Target, ribosome hibernation promoting factor from Xanthomonadales (possibly one domain of it): MNLTISGHQLDITDALKSYAQSKMLRLVEPFEKVIDMHVIMGTEKLAQYAEATVNLRGKTVFAKAEGQDAYAAIDGLVDKLDRQLVRHKERVSEHRSTVADGFDL
Starting binder, a 91-residue minibinder: MSEEERRREYEEILEALYKHYKFLKGEPRKISLEEFREYIRKIEDVDALAEEFAEQFIKRTPDYFDDEDDVEDLRNFYRRHFGRVRKFLRQ

Folding the sequences together gives this model.
């Protein structure tokens, strides 16, 4: 699984990169179908933002968050992506649950 | 920031956009990364393309957006990055 972290008008320190890597990898750990992720972090006026493209087999997920600093932006990004990934997993489980009602699995 | 770091940054953004393109267009419309560079370089109306991509993305993922702010974030993502990468490729 590949993770790329890029900056725009924001110098990504080693500490910030490690924080983003840890949060993103922990986020996707329960979701075995993640192929790669691309995180873009940047600055707009008084806010910092983080955007992510997460590729699953046959699906792409996108989210963006802003914060007063990059760490806050990453935290918000992870929360949004988590909700989207949970929704994806629930839909797969909903279909399997419907089939499983026919079998005791 | 060094010139080499700036180029790496734009290349990584280009690759992110390319993954969106492949998701939205699929086969048989799939093109190589080099062909995608020319696709971006030749954009005449970034705002129109951004709207098209956002509409296609929302259509493919209707349940994953909580509100209109999330949709606007997607439009702005395309508008910002198509514009920046096009400018970079035309230099």
């Amino acid at each position: 699984m590949n993770l790329t972290i890029s900056g725009h008008q924001l110098d990504i320190t080693d500490a910030l990169k490690s924080y983003a890597q840890s949060k993103m990898l922990r986020l996707v750990e329960p979701f075995e179908k993640v192929i790669d992720m691309h995180v873009i972090m940047g600055t707009e006026k008084l806010a910092q933002y983080a955007e992510a493209t997460v590729n699953l087999r046959g699906k792409t997920v996108f989210a963006k968050a802003e914060g007063q600093d990059a760490y806050a932006a990453i935290d918000g990004l992870v929360d949004k992506l988590d909700r989207q990934l949970v929704r994806h997993k629930e839909r797969v489980s909903e279909h399997r649950s419907t089939v499983a009602d026919g079998f005791d699995l | 920031m060094s010139e080499e770091e700036r180029r790496r940054e734009y290349e990584e953004i280009l690759e992110a956009l390319y993954k969106h393109y492949k998701f939205l267009k699929g086969e048989p419309r799939k093109i190589s990364l080099e062909e995608f560079r020319e696709y971006i370089r030749k954009i005449e109306d970034v705002d129109a393309l951004a709207e098209e991509f956002a509409e296609q993305f929302i259509k493919r993922t209707p349940d994953y957006f909580d509100d209109e702010d999330d949709v606007e974030d997607l439009r702005n993502f395309y508008r910002r990055h198509f514009g920046r990468v096009r400018k970079f490729l035309r230099q």

This target is a bacterial protein that helps hold idle ribosomes in an inactive state. In the starting model, the binder lay across one face of the target's β-sheet and reached over to a neighboring helix. Binder helix 1 ran along the strands, with Glu12 at target Ser6, Ala16 at target His38, Lys19 at target Asp36 and His20 at target Thr53 and Phe62. The end of binder helix 3 and the loop after it sat near target Lys59 and Thr60, and near Gln84, Arg87 and Arg91 on the target's helix. Binder helix 4 covered target Phe62 with Leu74 and Phe77, while its charged residues faced target Glu44, Glu51, Lys64 and Lys80.

The site is therefore a greasy patch around Phe62, ringed by charge, much of it positive. Every effect on binding described below, like every structure, was computed by a model that judges interfaces; nothing was measured. Each mutant was built on the best design up to that point, called the baseline.

## Mutant 1: Glu9→Gln and Asp66→Arg

Predicted binding after Glu9→Gln and Asp66→Arg was about the same, so the baseline stayed as it was. Position 9, on helix 1, touched target Gly7 both before and after. Position 66, in the loop before helix 4, changed more: Asp66 had formed salt bridges with target Arg83 and Arg87, whereas Arg66 only grazed Gln84 and Arg87. An arginine cannot pair with arginines of the same charge. New contacts from the neighboring binder residues Tyr64 and Phe65, to target Arg91, Val61 and Gln84, may have made up for the loss.

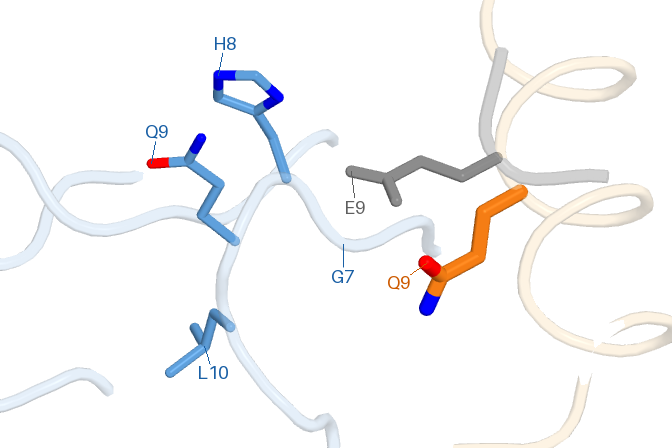
Close-up of Glu9→Gln near target Gly7, His8, Gln9 and Leu10, with the old side chain gray, the new one orange and the target's residues blue. Only one of the repeated predictions is pictured each time, with dashes for its possible hydrogen bonds; the discussion ignores those that don't recur across predictions.

## Mutant 2: Glu9→Gln and Leu24→Ile

Once Glu9→Gln and Leu24→Ile were introduced, the interaction between binder and target was predicted to strengthen, and both mutations joined the baseline. Gln9 kept the contact with target Gly7 that Glu9 had made, but without the negative charge. Residue 24, also on helix 1, had no steady contact with the target as leucine or as isoleucine. The only other change was the loss of a salt bridge between binder Asp66 and target Arg83, which should not help. The contacts do not explain the gain, and the two mutations cannot be separated.

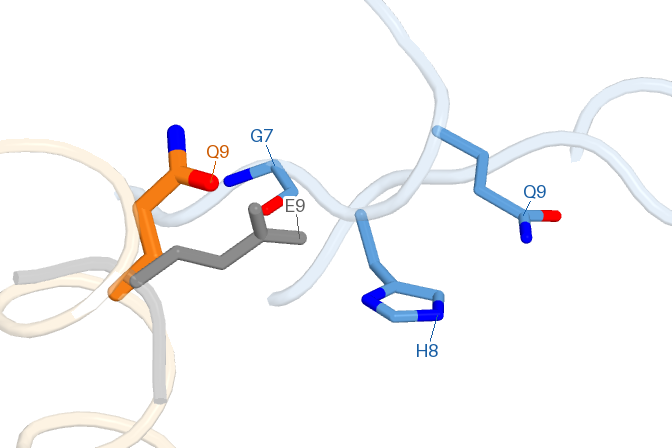
Close-up of Glu9→Gln, with target Gly7, His8 and Gln9.

## Mutant 3: Ala16→Glu

With Ala16→Glu, the binder likely ranked below the baseline, which was kept. Ala16 sits mid-helix 1, where its small side chain rested against target His38. Glu16 still touched His38 and gained a hydrogen bond to target Thr53, but it also brought a negative charge close to target Asp36. That repulsion probably outweighed the new bond. Nearby, binder Ile13 lost its contact with target Ile40, and binder His20 lost its contact with target Phe62.

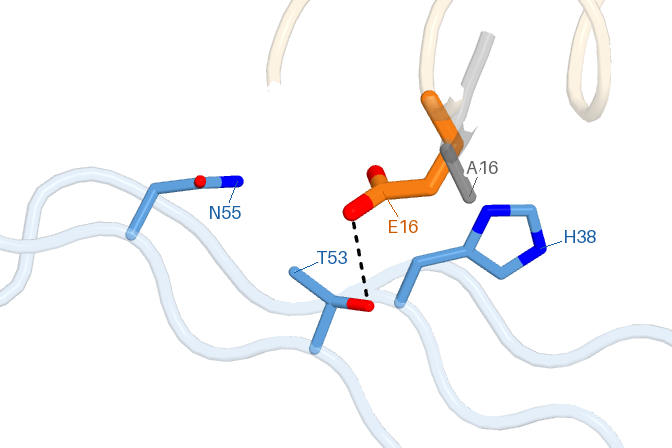
Close-up of Ala16→Glu, with target His38, Thr53 and Asn55.

## Mutant 4: Tyr10→Phe, Phe23→Tyr and Asp73→Phe

The variant carrying Tyr10→Phe, Phe23→Tyr and Asp73→Phe, set against the baseline, was predicted to be a much weaker binder of the target, and none of the three was kept. Residue 10 did not steadily touch the target in either form. At the far end of helix 1, Tyr23 lay against target Lys59 and Thr60 just as Phe23 had. On helix 4, Phe73 stayed beside target Lys64, but an acid near a lysine had been exchanged for an uncharged ring, which may have cost some attraction. Binder Tyr64 also lost its hydrogen bond to target His88. These contacts do not account for so large a drop, nor do they show which mutation caused it.

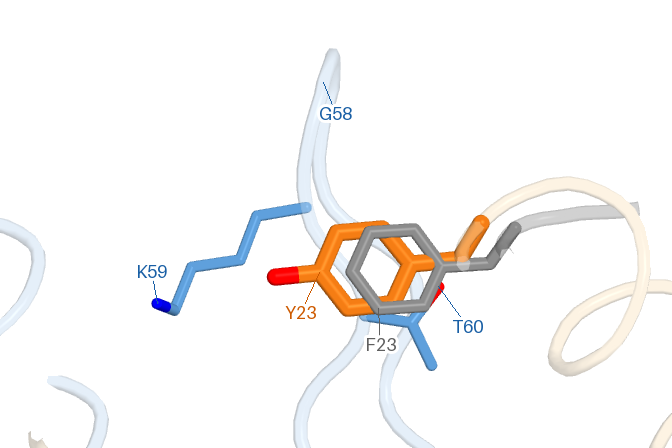
Close-up of Phe23→Tyr, with target Gly58, Lys59 and Thr60.

## Mutant 5: Leu74→Phe

With Leu74→Phe in place, the binder was predicted to underperform the baseline by a wide margin, so leucine stayed. Leu74, on helix 4, rested against target Phe62 in the greasy center of the interface. The model could not settle on a position for the phenylalanine that replaced it. Both side chains are hydrophobic, so the likelier problem is size: the bulkier ring may not have fitted the space leucine had filled.

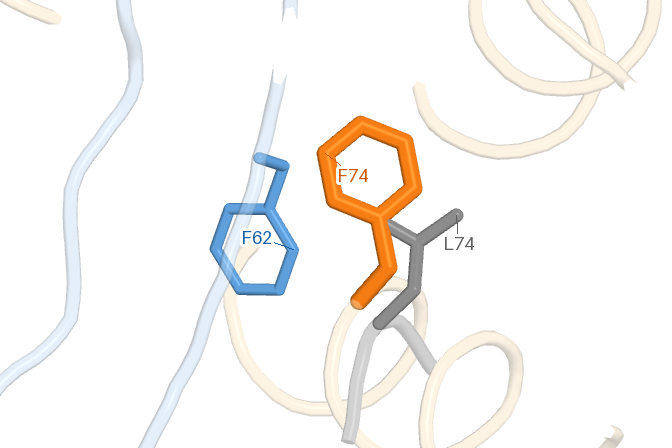
Close-up of Leu74→Phe, with target Phe62.

## Mutant 6: Phe23→Tyr, Thr61→Ser and Asp63→Glu

If Phe23→Tyr, Thr61→Ser and Asp63→Glu went ahead together, the baseline was expected to be outperformed as a binder of the target; all three were carried forward. Each gained something in the model. Tyr23 kept the contacts of Phe23 with target Lys59 and Thr60 and added a hydrogen bond to Lys59. In the loop after helix 3, Thr61 had made only slight contact with those two residues, while Ser61 hydrogen-bonded to Lys59. Asp63 had just brushed target Arg87 and Arg91; Glu63 formed salt bridges with Lys59 and Arg91, perhaps because its side chain is longer. Binder Tyr64 lost its contacts with target His88, and Asp66 its salt bridge with Arg87. The gain belongs to the three mutations as a group.

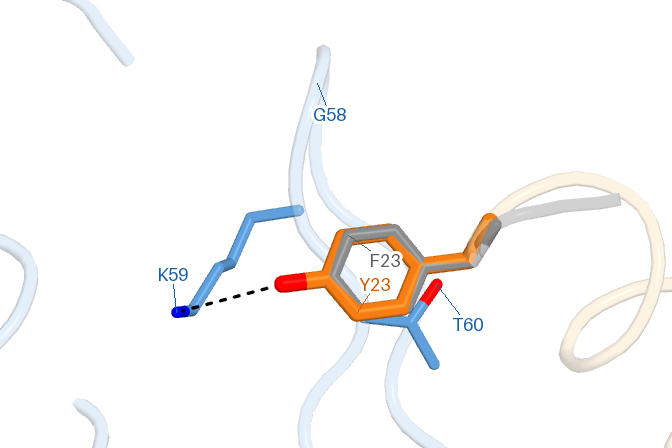
Close-up of Phe23→Tyr, with target Gly58, Lys59 and Thr60.

## Mutant 7: Tyr64→Asp

Predicted binding after Tyr64→Asp was stronger, and the mutation entered the baseline. Tyr64, in the same loop, had lain against target Lys59, Gln84 and Arg87 and hydrogen-bonded to the backbone of Gln84. Asp64 kept its contact with Gln84 and formed salt bridges with both Lys59 and Arg87. A negative charge between two positive ones is the probable reason for the gain, which came despite the loss of a salt bridge between binder Asp73 and target Lys64. As a single mutation, this one earns the credit by itself.

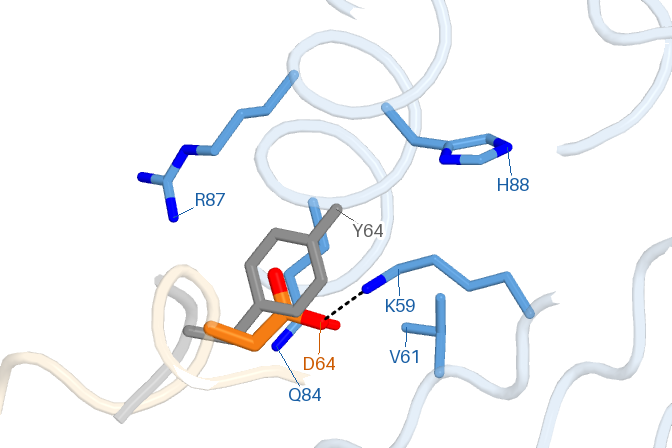
Close-up of Tyr64→Asp, with target Lys59, Val61, Gln84, Arg87 and His88.

## Mutant 8: Lys19→Ser, Lys25→Arg and Lys59→Ala

Once Lys19→Ser, Lys25→Arg and Lys59→Ala were introduced, the interaction was predicted to persist almost unaltered, and the baseline did not change. Only residue 19, on helix 1, met the target. Lys19 had paired with target Asp36 and lain against Asn55; Ser19, too short and uncharged for that pairing, hydrogen-bonded to Asn55 instead. The new bond may have offset the lost salt bridge. Binder residues 25 and 59 had no steady target contact before or after.

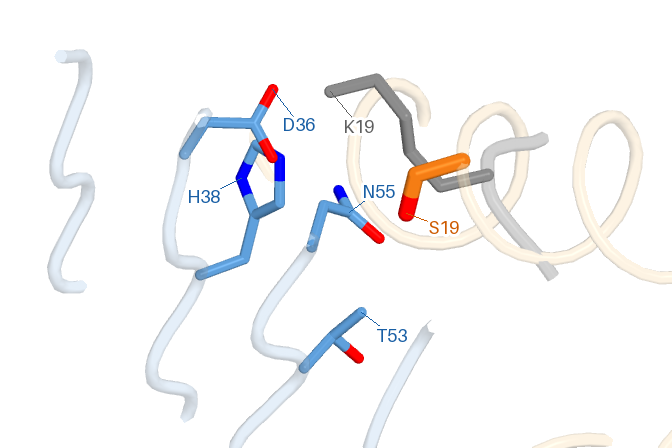
Close-up of Lys19→Ser, with target Asp36, His38, Thr53 and Asn55.

## Mutant 9: Met1→Pro and Lys25→Arg

With Met1→Pro and Lys25→Arg, the binder likely ranked alongside the baseline, which was retained. Met1, at the loose start of the chain, had made only fleeting contact with target Asp11, and Pro1 made none that lasted. Residue 25 stayed clear of the target, and its positive charge was preserved. With so little at stake in the interface, a near tie is unsurprising.

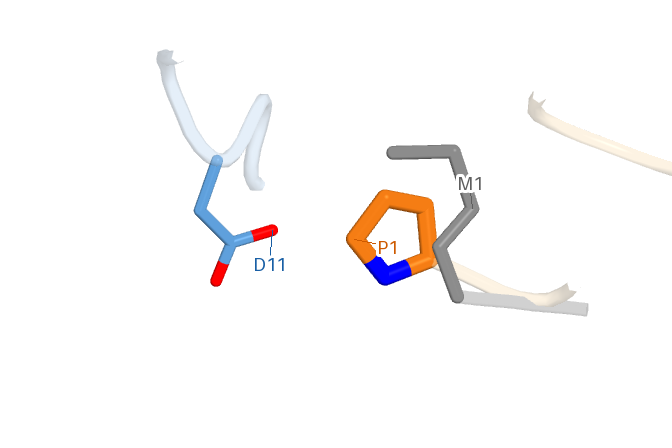
Close-up of Met1→Pro, with target Asp11.

## Mutant 10: Lys25→Arg

The Lys25→Arg variant, set against the baseline, was predicted to be a roughly equivalent binder of the target, so lysine stayed. Here the mutation was tested alone. Neither side chain reached the target, and both carry a positive charge. Elsewhere, binder Asp73 regained a salt bridge with target Lys64, while binder Lys19 lost its contact with target Asn55; these small shifts may have balanced out.

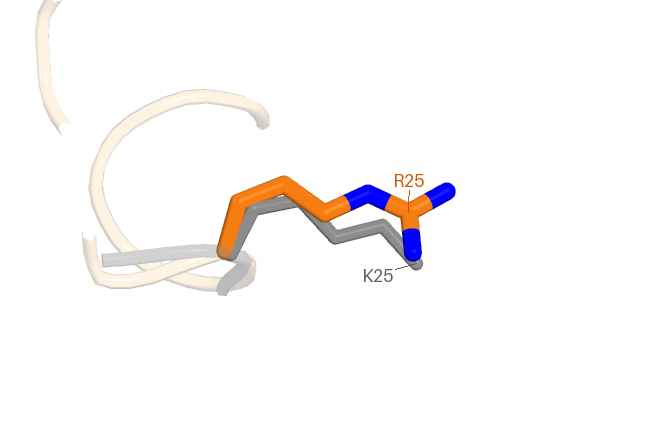
Close-up of Lys25→Arg, where no target residue is close enough to be drawn.

## Mutant 11: Leu74→Met

With Leu74→Met in place, the binder was predicted to fall far short of the baseline, and leucine was kept again. Met74 still lay against target Phe62, so that contact alone was not enough. Methionine is longer and more flexible than leucine, and may have filled the space less well. Changes spread further along the interface: binder Lys19, His20 and Tyr23 lost contacts with target Asn55, Phe62 and Lys59 respectively, and binder Glu5 came close to the like-charged target Asp11.

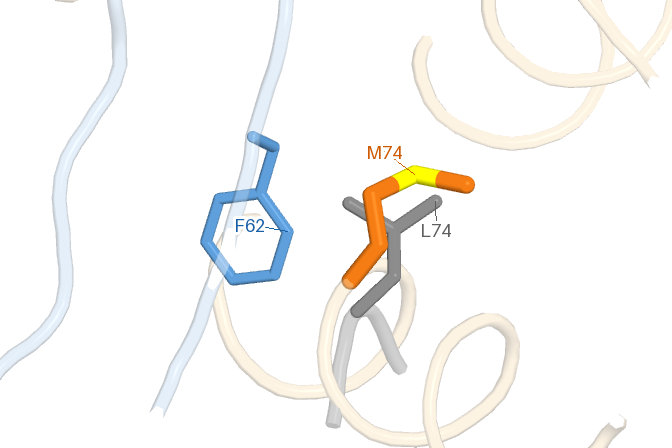
Close-up of Leu74→Met, with target Phe62.

## Mutant 12: Glu12→Asp

If Glu12→Asp went ahead, the baseline was expected to be roughly matched as a binder of the target; glutamate remained. On helix 1, Glu12 touched target Thr4 and hydrogen-bonded to Ser6. Asp12, one carbon shorter with the same charge, did both as well, which probably explains the result.

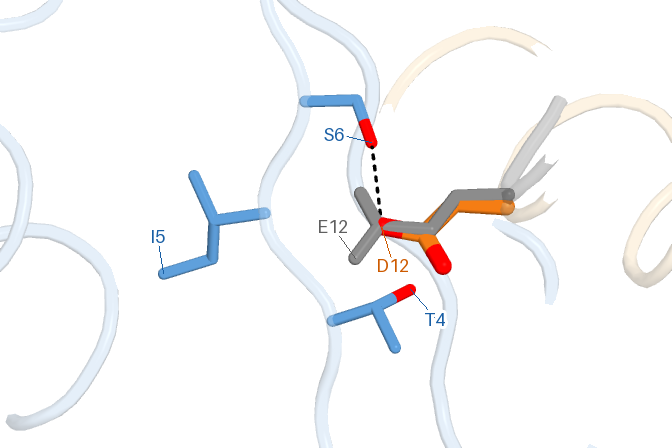
Close-up of Glu12→Asp, with target Thr4, Ile5 and Ser6.

## Mutant 13: Arg80→Val

Predicted binding after Arg80→Val was about the same, and the baseline stood. This is striking given what was removed. On helix 4, Arg80 had formed salt bridges with target Glu44 and Glu51 and lain against Tyr49, whereas Val80 made only slight contact with target His8. Arg80 had also sat close to the like-charged target Lys64, so relief from that repulsion may have offset the lost attractions.

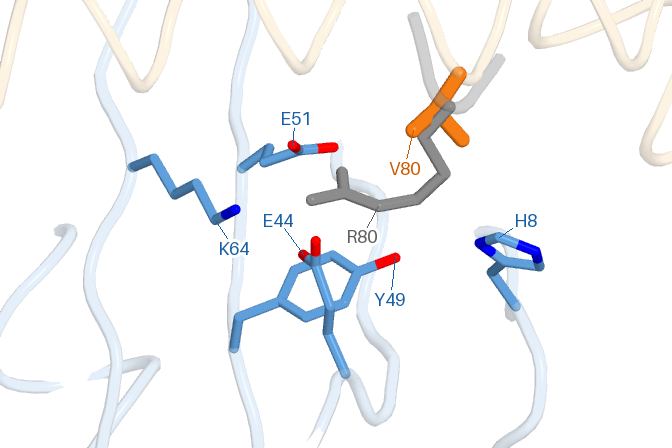
Close-up of Arg80→Val, with target His8, Glu44, Tyr49, Glu51 and Lys64.

## Mutant 14: Glu12→Asp, Phe57→Gln and Ser61→Tyr

Once Glu12→Asp, Phe57→Gln and Ser61→Tyr were introduced, the interaction was predicted to weaken greatly, and none was kept. Phe57, on helix 3, had covered target Thr60 and Phe62; Gln57, which is polar, scarcely met Thr60. Ser61 had hydrogen-bonded to target Lys59, while Tyr61 merely lay against it. The whole binder shifted in the model, and Ile13, His20 and Tyr23 each lost a contact. Asp12 had been tolerated alone, so suspicion falls on Gln57, Tyr61 or the combination. Losing a hydrophobic ring beside Phe62 is a plausible cause.

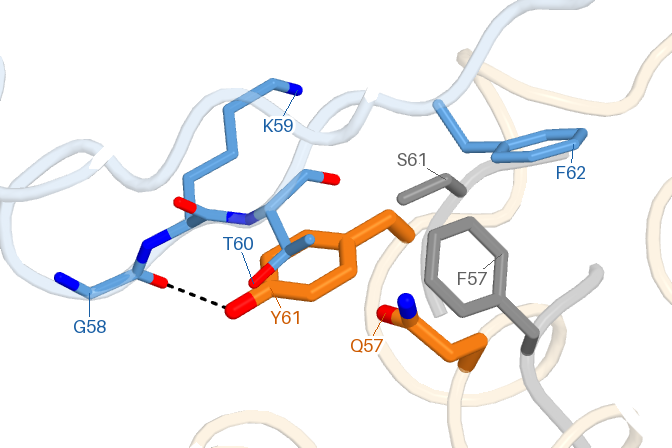
Close-up of Ser61→Tyr and Phe57→Gln, with target Gly58, Lys59, Thr60 and Phe62.

## Mutant 15: Ala16→Val

With Ala16→Val, the binder likely ranked about level with the baseline, and alanine stayed. Val16 rested against target His38 as Ala16 had. Unlike the glutamate tried earlier, it placed no charge near target Asp36, which may be why it was tolerated. Around it, Gln9 gained a hydrogen bond to the backbone of target Gly7, while Ile13 lost its contact with target Ile40.

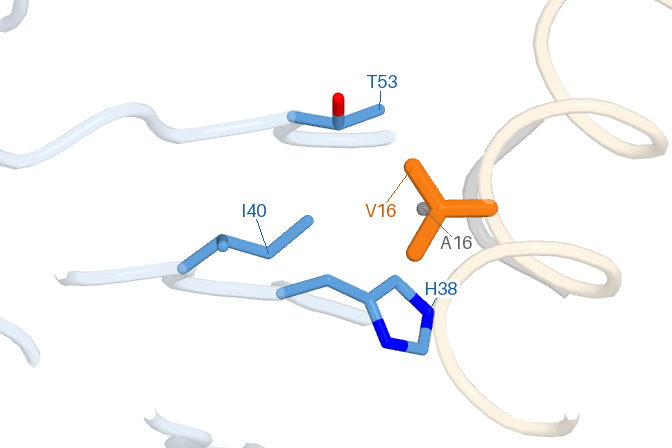
Close-up of Ala16→Val, with target His38, Ile40 and Thr53.

## Mutant 16: Glu63→Trp, Phe77→His and His81→Leu

The variant with Glu63→Trp, Phe77→His and His81→Leu, set against the baseline, was predicted to be a weaker binder of the target, and it was not adopted. Trp63 kept the backbone hydrogen bond to target Arg87 but lost the salt bridges Glu63 had made with Lys59 and Arg91. On helix 4, His77 held its place by target Glu51 and Phe62 and added a hydrogen bond to Glu51, while Leu81 stayed against Ile40 but gave up the one His81 had made to Glu51. The loss of negative charge at position 63 is a likely contributor, though the three mutations were not separated.

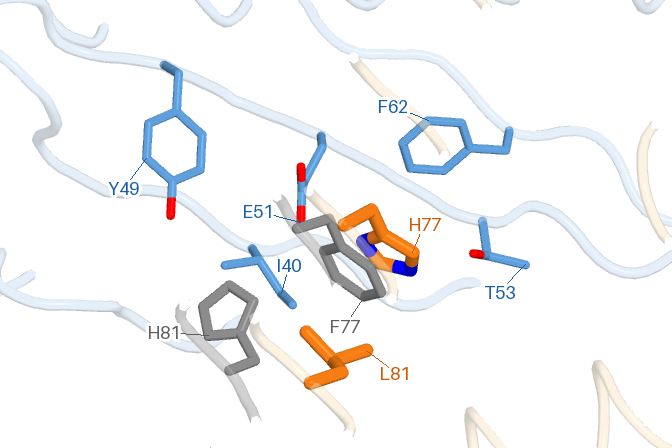
Close-up of Phe77→His and His81→Leu, with target Ile40, Tyr49, Glu51, Thr53 and Phe62.

## The final design

The best design was the baseline set by Tyr64→Asp. It differs from the start by Glu9→Gln, Phe23→Tyr, Leu24→Ile, Thr61→Ser, Asp63→Glu and Tyr64→Asp, and was predicted to bind far better than the start.

Final binder: MSEEERRRQYEEILEALYKHYKYIKGEPRKISLEEFREYIRKIEDVDALAEEFAEQFIKRSPEDFDDEDDVEDLRNFYRRHFGRVRKFLRQ

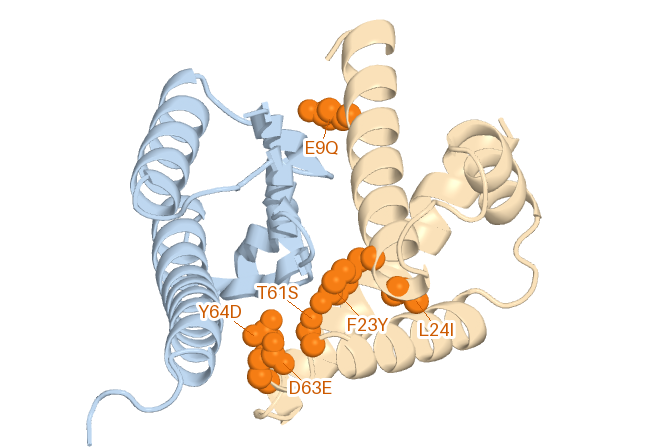
The whole final complex, with the target pale blue, the binder pale orange and the side chains that differ from the start shown as orange spheres.

## What this target wants from a binder

The predictions favor a hydrophobic center with acids beside it. Position 74 carries the most weight against target Phe62 and calls for leucine, since both phenylalanine and methionine were predicted to be much worse. Phe57 probably belongs to the same core, though its replacement was tested only in company.

Around target Lys59, Arg87 and Arg91, the loop after helix 3 favors negative charge. Aspartate at 64 is the clearest case, having been tested alone. Glutamate at 63, serine at 61 and tyrosine at 23 came as a successful group, so their separate shares are unknown; Tyr23 also appeared in a much weaker combination.

Position 16 needs a small, uncharged side chain: alanine and valine were about equal, while glutamate, near target Asp36, was worse. Position 12 accepts either acid next to target Ser6. Not every salt bridge matters, as replacing Arg80 cost little, and Lys19 could be replaced in a mutant that held level. What to avoid is acid near Asp36, a reshaped side chain at 74 and, more tentatively, a polar residue at 57 or the loss of the acid at 63.